# Reading side-chain swaps in an antibody against a mycobacterial DUF4178 protein

The starting design is an antibody Fv whose loops rest on strands and loops of a DUF4178 domain-containing protein from Mycobacterium. All structures and binding outcomes here are predicted by computer, not measured in a laboratory.

Target sequence, possibly one domain of the protein: MRGSVTFREGPFVWWEHLLEGGDQPIWFSVEEDDGRLELAMWITRKDVPLRPGDPYVVDGAMFHETERGRASYTTEGTTGLPAGGEMEFVDCTNEDETVLLSFERWAPDMPWEVSTGKAVSPGELTVYAAPPPSPA

Starting design: VH: QVQLQQSAAELARPGASVKMSCKASGYTFTDFAMHWIKQRPGQGLEWIGYISPENGVTEYNQKFRDKTTLTADKSSSTAYMQLSSLTSEDSAVYYCARKLVRRSFLLYWGQGTLVTVSA VL: QAVVTQESALTTSPGETVTLTCRSSTGAVGEDYWANWVQEKPDHLFTGLIGGNSNRLPGVPARFSGSLIGDKAALTITGAQTEDEAIYFCALYARRLRVFGGGTKLTVL

The predicted pose of the binder on its target:
Amino acid sequence: MRGSVTFREGPFVWWEHLLEGGDQPIWFSVEEDDGRLELAMWITRKDVPLRPGDPYVVDGAMFHETERGRASYTTEGTTGLPAGGEMEFVDCTNEDETVLLSFERWAPDMPWEVSTGKAVSPGELTVYAAPPPSPA
Amino acid sequence: QVQLQQSAAELARPGASVKMSCKASGYTFTDFAMHWIKQRPGQGLEWIGYISPENGVTEYNQKFRDKTTLTADKSSSTAYMQLSSLTSEDSAVYYCARKLVRRSFLLYWGQGTLVTVSA
Amino acid sequence: QAVVTQESALTTSPGETVTLTCRSSTGAVGEDYWANWVQEKPDHLFTGLIGGNSNRLPGVPARFSGSLIGDKAALTITGAQTEDEAIYFCALYARRLRVFGGGTKLTVL
């Protein structure tokens, strides 16, 4: 695990962790809800030139918005993001909710970042285990 | 398209038990908890509890803890609610419902199952 | 324990703008709780409208909007229509809190 982001919006908190591996970075999102860990893996899509409000067609699939909002965030480790601030997001899913699409803007003057993702079950977590981060 | 199809109306006697179902389609059943809500005529909505099909975890509103049992069957994508020791206070419409996303609340609703308890 | 309060009834006319509110007896919507809005029509037909205070469900008419006004949640119907006559419930929620309001009966005459 290379870095982490903690998000806060109203009564809710969630995390994204940057994993170092393979040929491209992978983000791993974590939120606890209704007695389970909601987990997803995300890939940044620099090949997708969409913005919030466009028709959402990615990889031949149609997506619809499920949520948008603003969150405060703080970072730890090496993420390439600001140390903290307020970010904007728009989250989408396809018709059967098997693929996720997210737009994130980490400051008002930064461009939107697009990511695609998929849910991961807790039983699959063992393949993503990494050494604990060193104490600060 | 997320759909929640509930079982037919139930007519029961006081002291009996009923078990109703909620069949989910249009999404991965284990990705979301299934919540249950009670509505008595002319009254508001009461949250009963949820079950997470992924791991079987449940949480109940304290008022319903001794009244209800929530279960789920992953293979049929079906959630169940059993009401025990029925009284006239249990006559109501019962809904299954799902959150839209984890940071929203119940926005996908089943059509309801009417339970009538009469002597 | 939080009590969620809504207007019991409101009356409007076709084409008018009407605002329904939802508040907690403790805490503030937006900071301590978020709000959902659902519509109930005859015969026990529930339709989700708004989640996360202001996020409209796909397919919900644009005349429905959610917002925060002070420490309350608000559902605004801009240009009400006769088919909007219904009972509107809010729910206030957080990670372990799930409380419905009593519902607002909206009459469109």
């Amino acid at each position: 695990m290379r870095g982490s982001v903690t998000f806060r919006e109203g009564p809710f908190v969630w995390w994204e962790h940057l994993l170092e591996g393979g040929d491209q970075p992978i983000w791993f999102s974590v939120e606890e809800d209704d007695g389970r860990l909601e987990l997803a893996m995300w890939i940044t899509r620099k090949d997708v030139p969409l913005r919030p409000g466009d028709p959402y067609v990615v990889d031949g699939a149609m997506f619809h918005e499920t949520e948008r909002g603003r969150a405060s965030y703080t970072t730890e480790g090496t993420t390439g993001l600001p140390a903290g601030g307020e970010m904007e997001f728009v989250d989408c899913t396809n018709e059967d909710e098997t693929v996720l699409l997210s737009f994130e803007r980490w400051a008002p003057d930064m461009p939107w970042e697009v990511s695609t993702g998929k849910a991961v079950s807790p039983g699959e977590l063992t393949v993503y285990a990494a050494p604990p981060p060193s104490p600060a | 398209q997320v759909q929640l199809q509930q079982s037919a109306a139930e007519l029961a006697r006081p002291g009996a038990s009923v078990k109703m179902s909620c069949k989910a389609s249009g999404y991965t059943f284990t990705d979301f908890a299934m919540h249950w809500i009670k509505q008595r005529p002319g009254q508001g909505l009461e949250w009963i509890g949820y079950i997470s099909p992924e791991n079987g975890v449940t949480e109940y509103n304290q008022k319903f803890r001794d009244k209800t049992t929530l279960t789920a069957d992953k293979s049929s994508s079906t959630a169940y609610m059993q009401l025990s020791s029925l009284t006239s206070e249990d006559s109501a419409v019962y809904y299954c419902a799902r959150k839209l996303v984890r940071r929203s609340f119940l926005l996908y609703w089943g059509q309801g199952t009417l339970v009538t308890v009469s002597a | 324990q939080a009590v969620v309060t809504q207007e019991s009834a409101l009356t409007t006319s076709p084409g008018e703008t009407v605002t329904l509110t939802c508040r907690s007896s403790t805490g503030a919507v937006g900071e301590d709780y978020w709000a959902n809005w659902v519509q109930e029509k005859p015969d026990h037909l529930f339709t989700g409208l708004i989640g996360g205070n202001s996020n409209r469900l796909p397919g919900v008419p644009a005349r429905f909007s959610g917002s925060l006004i002070g420490d309350k949640a608000a559902l605004t119907i801009t240009g009400a229509q006769t088919e909007d006559e219904a009972i509107y419930f809010c729910a206030l929620y957080a990670r372990r809190l799930r409380v419905f309001g009593g519902g607002t009966k909206l009459t469109v005459l």

Numbering is sequential along each chain. Antibody residues are marked heavy-chain or light-chain, and unmarked residues belong to the target.

The site is largely acidic. Heavy-chain CDR-H3 offers positive charges to E31, D33, D34, E38, E67 and E97, while CDR-H2 meets D34, G35 and R36. Light-chain aromatic rings lie against P11 and F12. Each trial is compared with the parent sequence, the best design up to that point.

## Trial 1: heavy-chain K99->Y + light-chain R95->V

Heavy-chain K99 forms salt bridges with D33 and D34, and light-chain R95 rests against F12. What happens when both lose their charge?

Result: The variant is far inferior by the score, and its pose cannot be reliably predicted. Tyrosine cannot balance the paired aspartates as lysine does, a plausible cause, though either swap could be responsible.

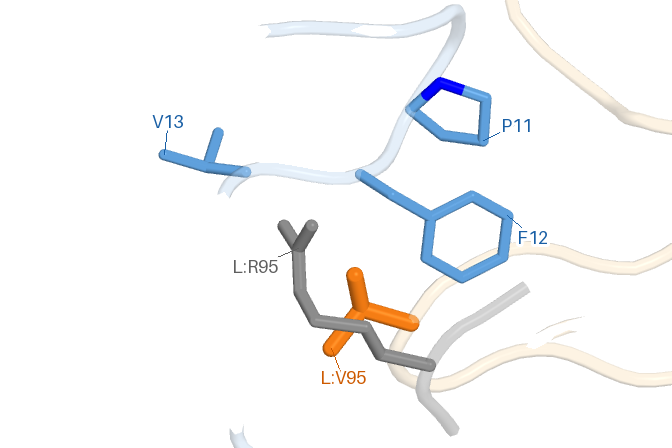
Light-chain R95->V near target P11, F12 and V13, with the old side chain gray, the new one orange and target residues blue. Here and below, any dashes link polar atoms that lie close in one sampled model; the discussion ignores those that don't recur across predictions.

## Trial 2: heavy-chain Y50->D + N55->T + R98->K + light-chain R95->Y

Heavy-chain Y50 covers D34 and G35 and, like heavy-chain N55, hydrogen-bonds to the G35 backbone. Heavy-chain R98 pairs with E97, and light-chain R95 touches F12. How does this combination fare?

Result: By the score it is far inferior, with no dependable pose. Placing an aspartate beside D34 may cause repulsion, but the four effects cannot be separated.

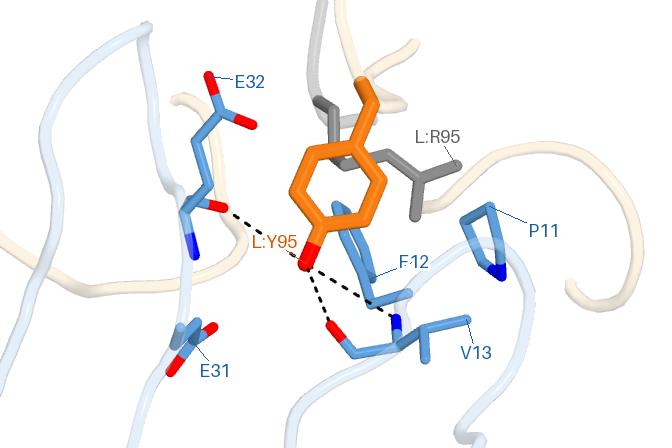
Light-chain R95->Y with target P11, F12, V13, E31 and E32.

## Trial 3: heavy-chain R102->T + light-chain W34->F

Heavy-chain R102 lies against E31, D33 and E38, forming salt bridges with the glutamates. Light-chain W34 covers E9, P11 and F12. What do smaller side chains do here?

Result: The pair is superior by the score and becomes the parent sequence. Heavy-chain T102 still touches E31 and D33 and hydrogen-bonds to E38, while light-chain F34 keeps the tryptophan's partners. Heavy-chain F32 now meets E97, and light-chain Y93 hydrogen-bonds to D33. Less bulk may let the loops settle closer, making up for the lost salt bridges.

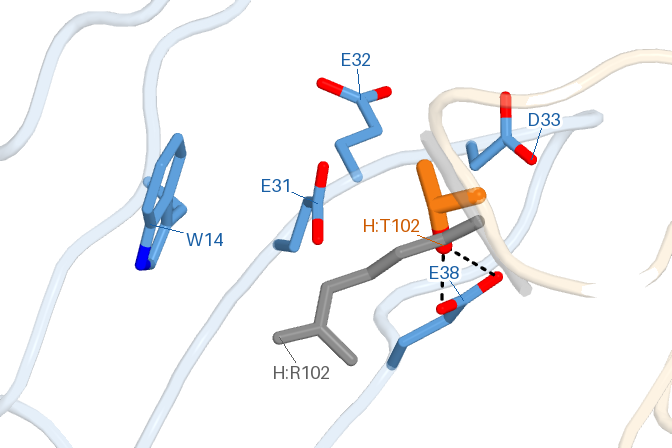
Heavy-chain R102->T with target W14, E31, E32, D33 and E38.

## Trial 4: heavy-chain F32->Y + E54->D + T102->M + light-chain F34->Y

Heavy-chain F32 touches E97, heavy-chain E54 pairs with R36, and heavy-chain T102 contacts E31, D33 and E38. Light-chain F34 covers E9, P11 and F12. Where do these swaps lead?

Result: They give a design far inferior by the score. Heavy-chain D54 keeps the salt bridge and light-chain Y34 adds hydrogen bonds to E9, but heavy-chain Y32 only grazes E97 and light-chain A94 leaves P11. Heavy-chain M102 reaches F12 yet loses the hydrogen bond to E38, perhaps the costliest change in such acidic surroundings.

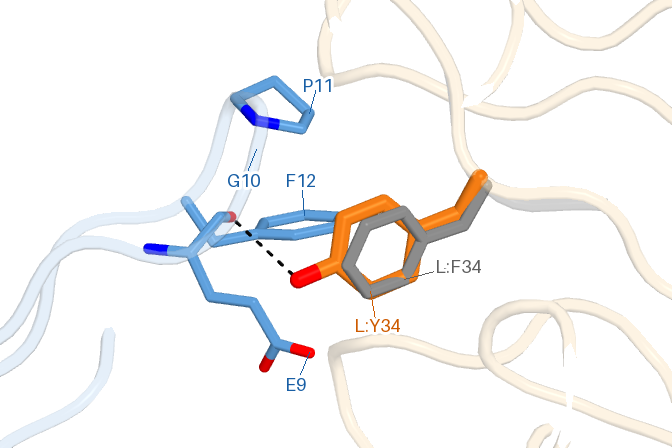
Light-chain F34->Y with target E9, G10, P11 and F12.

## Trial 5: heavy-chain R98->Y + light-chain F34->P

Heavy-chain R98 forms a salt bridge with E97, and light-chain F34 spans E9, P11 and F12. How do tyrosine and proline compare?

Result: The outcome is far inferior by the score, and the pose is uncertain. Tyrosine gives up the charge, while proline removes the aromatic face and constrains the backbone. Either could explain the drop.

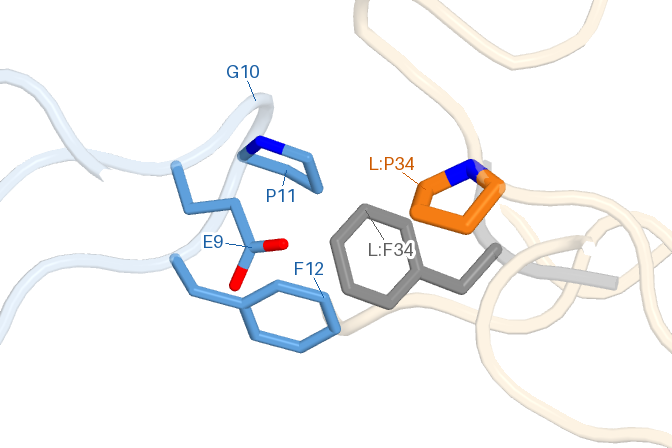
Light-chain F34->P with target E9, G10, P11 and F12.

## Trial 6: heavy-chain D31->W + V57->N

Heavy-chain D31 contacts R36 through a backbone hydrogen bond, and heavy-chain V57 just brushes G35. What follows from a large ring at one and an amide at the other?

Result: This design is superior by the score and takes over as the parent sequence. Heavy-chain W31 keeps the backbone bond and reaches A119. Heavy-chain N57 hydrogen-bonds to the G35 backbone, and heavy-chain Y50 settles against G35. Glycine leaves its backbone accessible, which probably suits an amide, although the swaps share the credit.

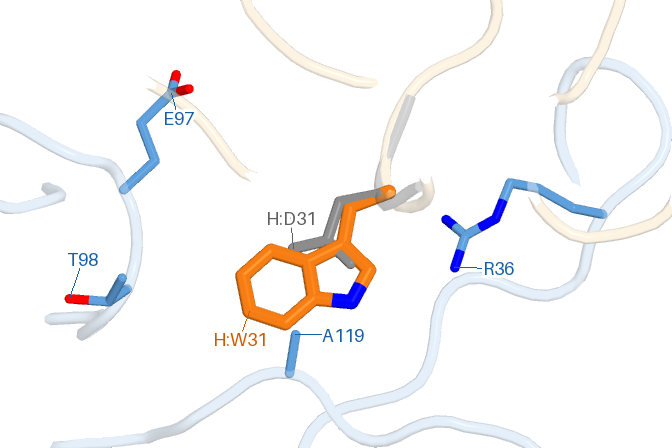
Heavy-chain D31->W with target R36, E97, T98 and A119.

## Trial 7: heavy-chain Y27->D + L100->A

Heavy-chain Y27 is only loosely in touch with D96 and E97, while heavy-chain L100 leans on T66. How much do these side chains matter?

Result: The variant proves far inferior by the score. Neither new residue holds a lasting target contact, and heavy-chain W31, F32 and Y50 lose their packing against A119, E97 and G35, respectively. The larger side chains may support the loops, and the added aspartate may repel its acidic neighbors.

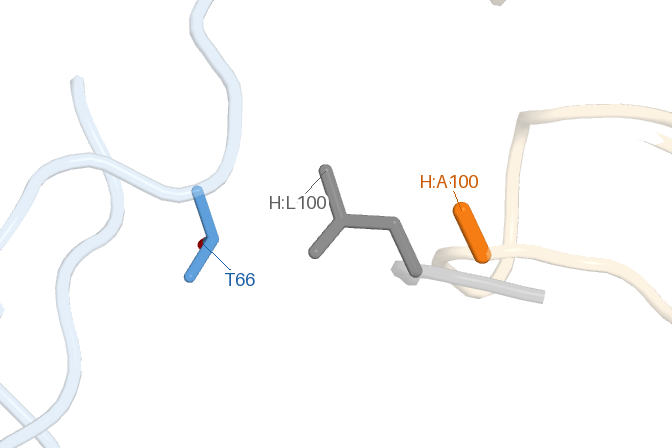
Heavy-chain L100->A with target T66.

## Trial 8: heavy-chain F32->L + R103->N

Heavy-chain F32 rests against E97. Heavy-chain R103 forms salt bridges with E9, E31 and E67 and lies along F12 and W14. What is the effect of leucine and asparagine?

Result: Far inferior by the score, this variant has no trustworthy pose. Asparagine lacks the reach and charge that let arginine serve both glutamates and aromatic rings, making it the likelier culprit.

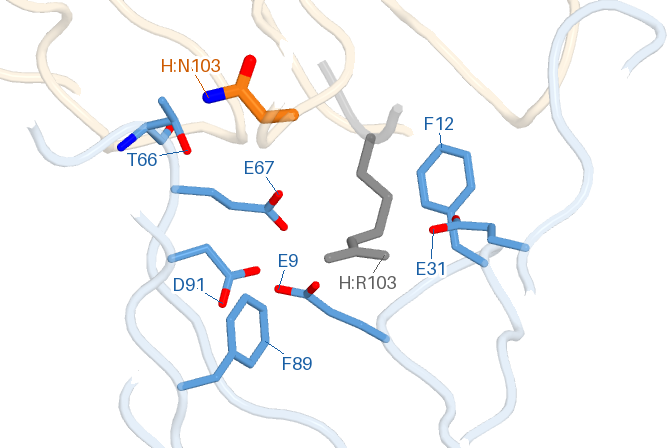
Heavy-chain R103->N, with the variant laid onto the earlier design's pose, near target E9, F12, E31, T66, E67, F89 and D91.

## Trial 9: heavy-chain N57->D + light-chain G30->N

Heavy-chain N57 hydrogen-bonds to the G35 backbone, and light-chain G30 skims G10. How do these swaps compare with the parent sequence?

Result: They are inferior by the score. Heavy-chain D57 loses the hydrogen bond, and light-chain N30 still only skims G10. An aspartate side chain normally cannot donate a hydrogen bond as asparagine can, which may account for the decline.

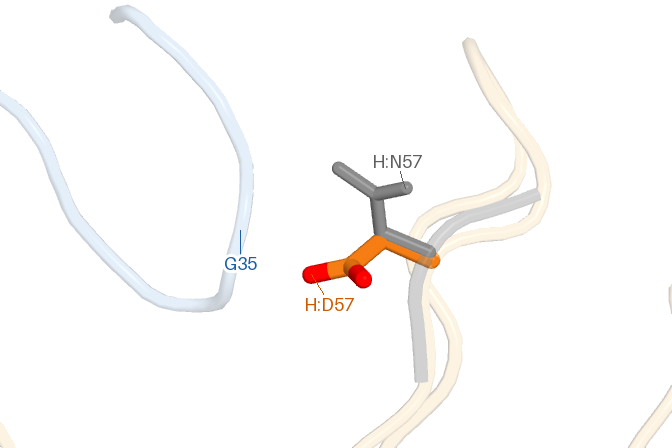
Heavy-chain N57->D with target G35.

## Trial 10: heavy-chain E54->D + light-chain R98->K

Heavy-chain E54 pairs with R36, and light-chain R98 with D34. What happens when the charges stay but the side chains shorten?

Result: The variant is about level by the score, so the parent sequence stays. Heavy-chain D54 retains its salt bridge, light-chain K98 hardly meets D34, and heavy-chain S52 gains a hydrogen bond to the D34 backbone. The loss and gain may offset each other.

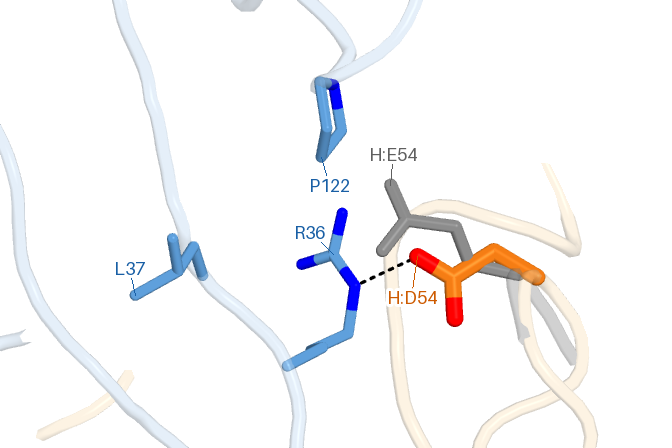
Heavy-chain E54->D with target R36, L37 and P122.

## Trial 11: heavy-chain L100->F + T102->I + light-chain F34->Y + Y93->H

Heavy-chain L100 touches T66, and heavy-chain T102 sits among E31, D33 and E38, hydrogen-bonding to the last. Light-chain F34 and Y93 both meet F12, the former also E9 and P11. How does this set perform?

Result: It is far inferior by the score. The new residues keep their packing partners, and light-chain Y34 hydrogen-bonds to E9. However, heavy-chain I102 cannot hydrogen-bond to E38, and heavy-chain W31 and F32 lose their contacts. As with methionine in trial 4, a nonpolar side chain among acids is a suspect, though not an isolated one.

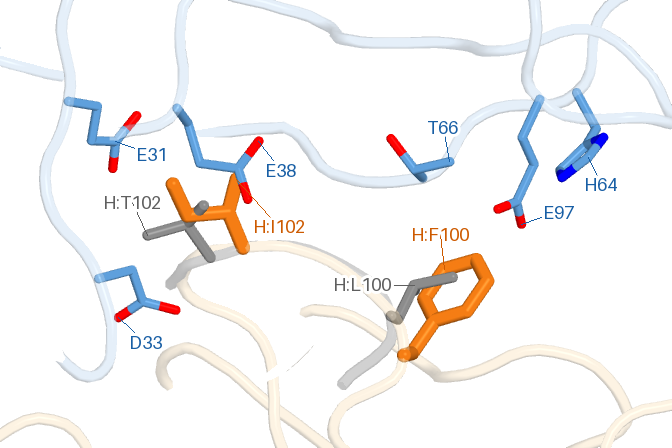
Heavy-chain T102->I + L100->F with target E31, D33, E38, H64, T66 and E97.

## Trial 12: heavy-chain F32->Y + L107->Y + light-chain A94->G + R95->K

Heavy-chain F32 touches E97, while heavy-chain L107 has no persistent target contact. Light-chain A94 meets P11, and light-chain R95 now pairs with E32. What comes of changing all four?

Result: The combination is superior by the score and becomes the parent sequence. Heavy-chain Y32 stays against E97, heavy-chain Y107 remains off the target, and light-chain G94 and K95 only graze P11. The swapped residues' contacts do not explain the gain. Heavy-chain T102 adds packing with F12 and a hydrogen bond to D33, suggesting an indirect improvement in fit.

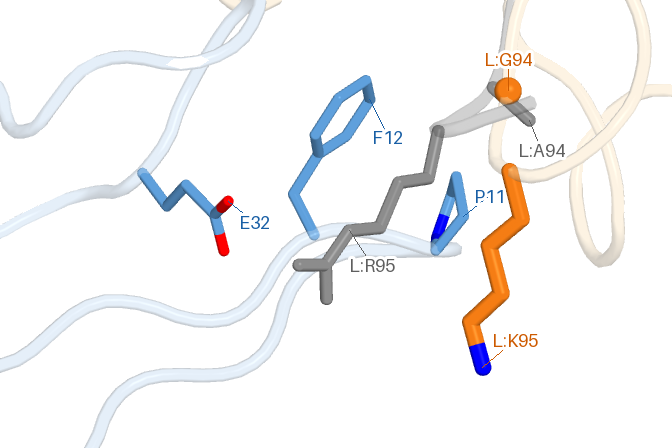
Light-chain R95->K + A94->G with target P11, F12 and E32.

## Trial 13: heavy-chain W31->N + light-chain F34->Y

Heavy-chain W31 touches A119 and makes a backbone hydrogen bond with R36. Light-chain F34 covers E9 through F12. What do more polar replacements do?

Result: By the score, the design is essentially unchanged, and the parent sequence is kept. Heavy-chain N31 holds the backbone bond but loses A119, while light-chain Y34 covers G10 through F12. Unless the effects cancel, the A119 contact matters little, and this tyrosine is unlikely to explain trials 4 and 11 alone.

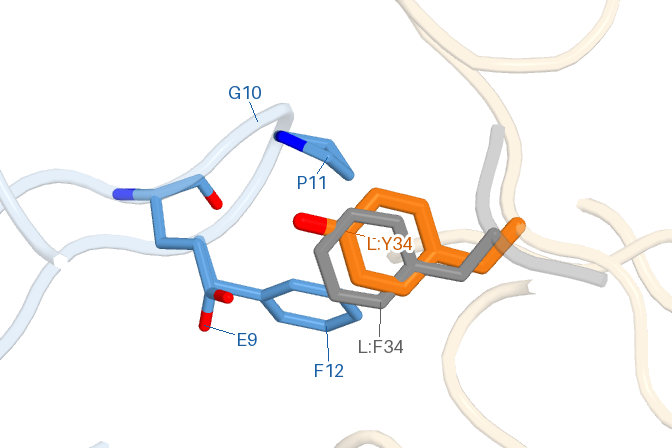
Light-chain F34->Y with target E9, G10, P11 and F12.

## Trial 14: light-chain N55->L + R98->N

Light-chain N55 touches E67 and hydrogen-bonds to the R68 backbone. Light-chain R98 now has only marginal contact with D34. How do leucine and asparagine fare?

Result: The pair is far inferior by the score. Light-chain L55 lies against E67 and R68 without the hydrogen bond, and light-chain N98 has no stable target contact. Heavy-chain V101 loses E67, and heavy-chain T102 loses its F12 contact and D33 hydrogen bond. The original light-chain residues may help position CDR-H3.

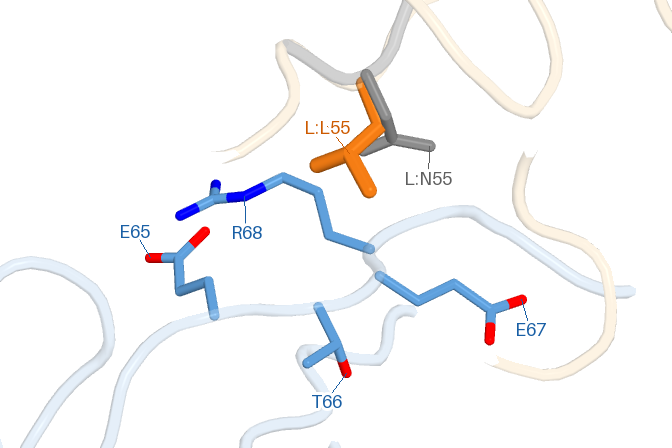
Light-chain N55->L with target E65, T66, E67 and R68.

## Trial 15: heavy-chain E54->L + R103->N

Heavy-chain E54 pairs with R36 and touches P122. Heavy-chain R103 bridges E9, E31 and E67 beside F12 and W14. What happens with neutral residues at both?

Result: The design is far inferior by the score, with no reliable pose. Both swaps remove charges that complement the target. The echo of trial 8 points toward the arginine, though it is never swapped alone.

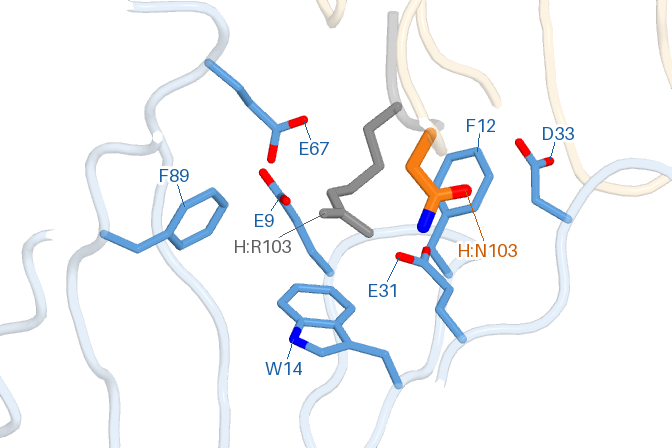
Heavy-chain R103->N, with the variant laid onto the earlier design's pose, near target E9, F12, W14, E31, D33, E67 and F89.

## The final design and what the target favors

The best design comes from trial 12. It is far superior to the start by the score, and its interface is predicted with confidence. It carries heavy-chain D31->W + F32->Y + V57->N + R102->T + L107->Y and light-chain W34->F + A94->G + R95->K.

Final design: VH: QVQLQQSAAELARPGASVKMSCKASGYTFTWYAMHWIKQRPGQGLEWIGYISPENGNTEYNQKFRDKTTLTADKSSSTAYMQLSSLTSEDSAVYYCARKLVTRSFLYYWGQGTLVTVSA VL: QAVVTQESALTTSPGETVTLTCRSSTGAVGEDYFANWVQEKPDHLFTGLIGGNSNRLPGVPARFSGSLIGDKAALTITGAQTEDEAIYFCALYGKRLRVFGGGTKLTVL

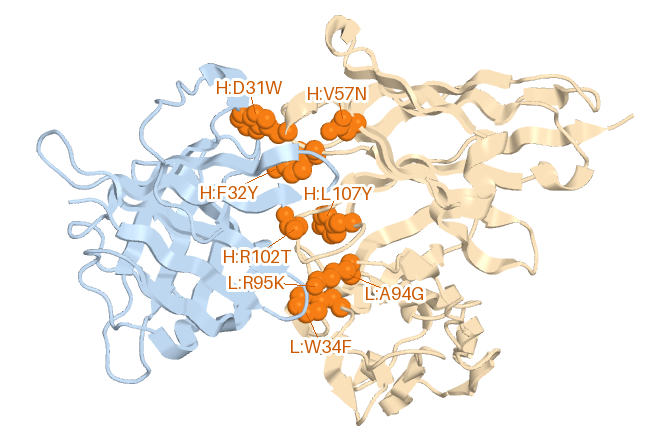
The whole final complex, with the target pale blue, the binder pale orange and side chains that differ from the start as orange spheres.

The predictions favor well-placed positive charges: heavy-chain R103 among E9, E31 and E67, heavy-chain K99 at D33 and D34, and heavy-chain R98 at E97. Yet heavy-chain 102 appears to suit a small polar threonine, and heavy-chain 54 an acid facing R36.

They also favor hydrogen bonds to the target backbone, from heavy-chain Y50, N55 and N57 at G35 and from light-chain N55 at R68. Aromatic rings at light-chain 34 and 93 cover the patch around F12, and heavy-chain L100 supplies nonpolar contact with T66.

Since every trial combines swaps, these preferences are inferences. The predictions argue against removing the anchoring charges, adding aspartates beside acidic loops, putting proline at light-chain 34, or trading the hydrogen bonds at heavy-chain 102 and light-chain 55 for purely nonpolar contact.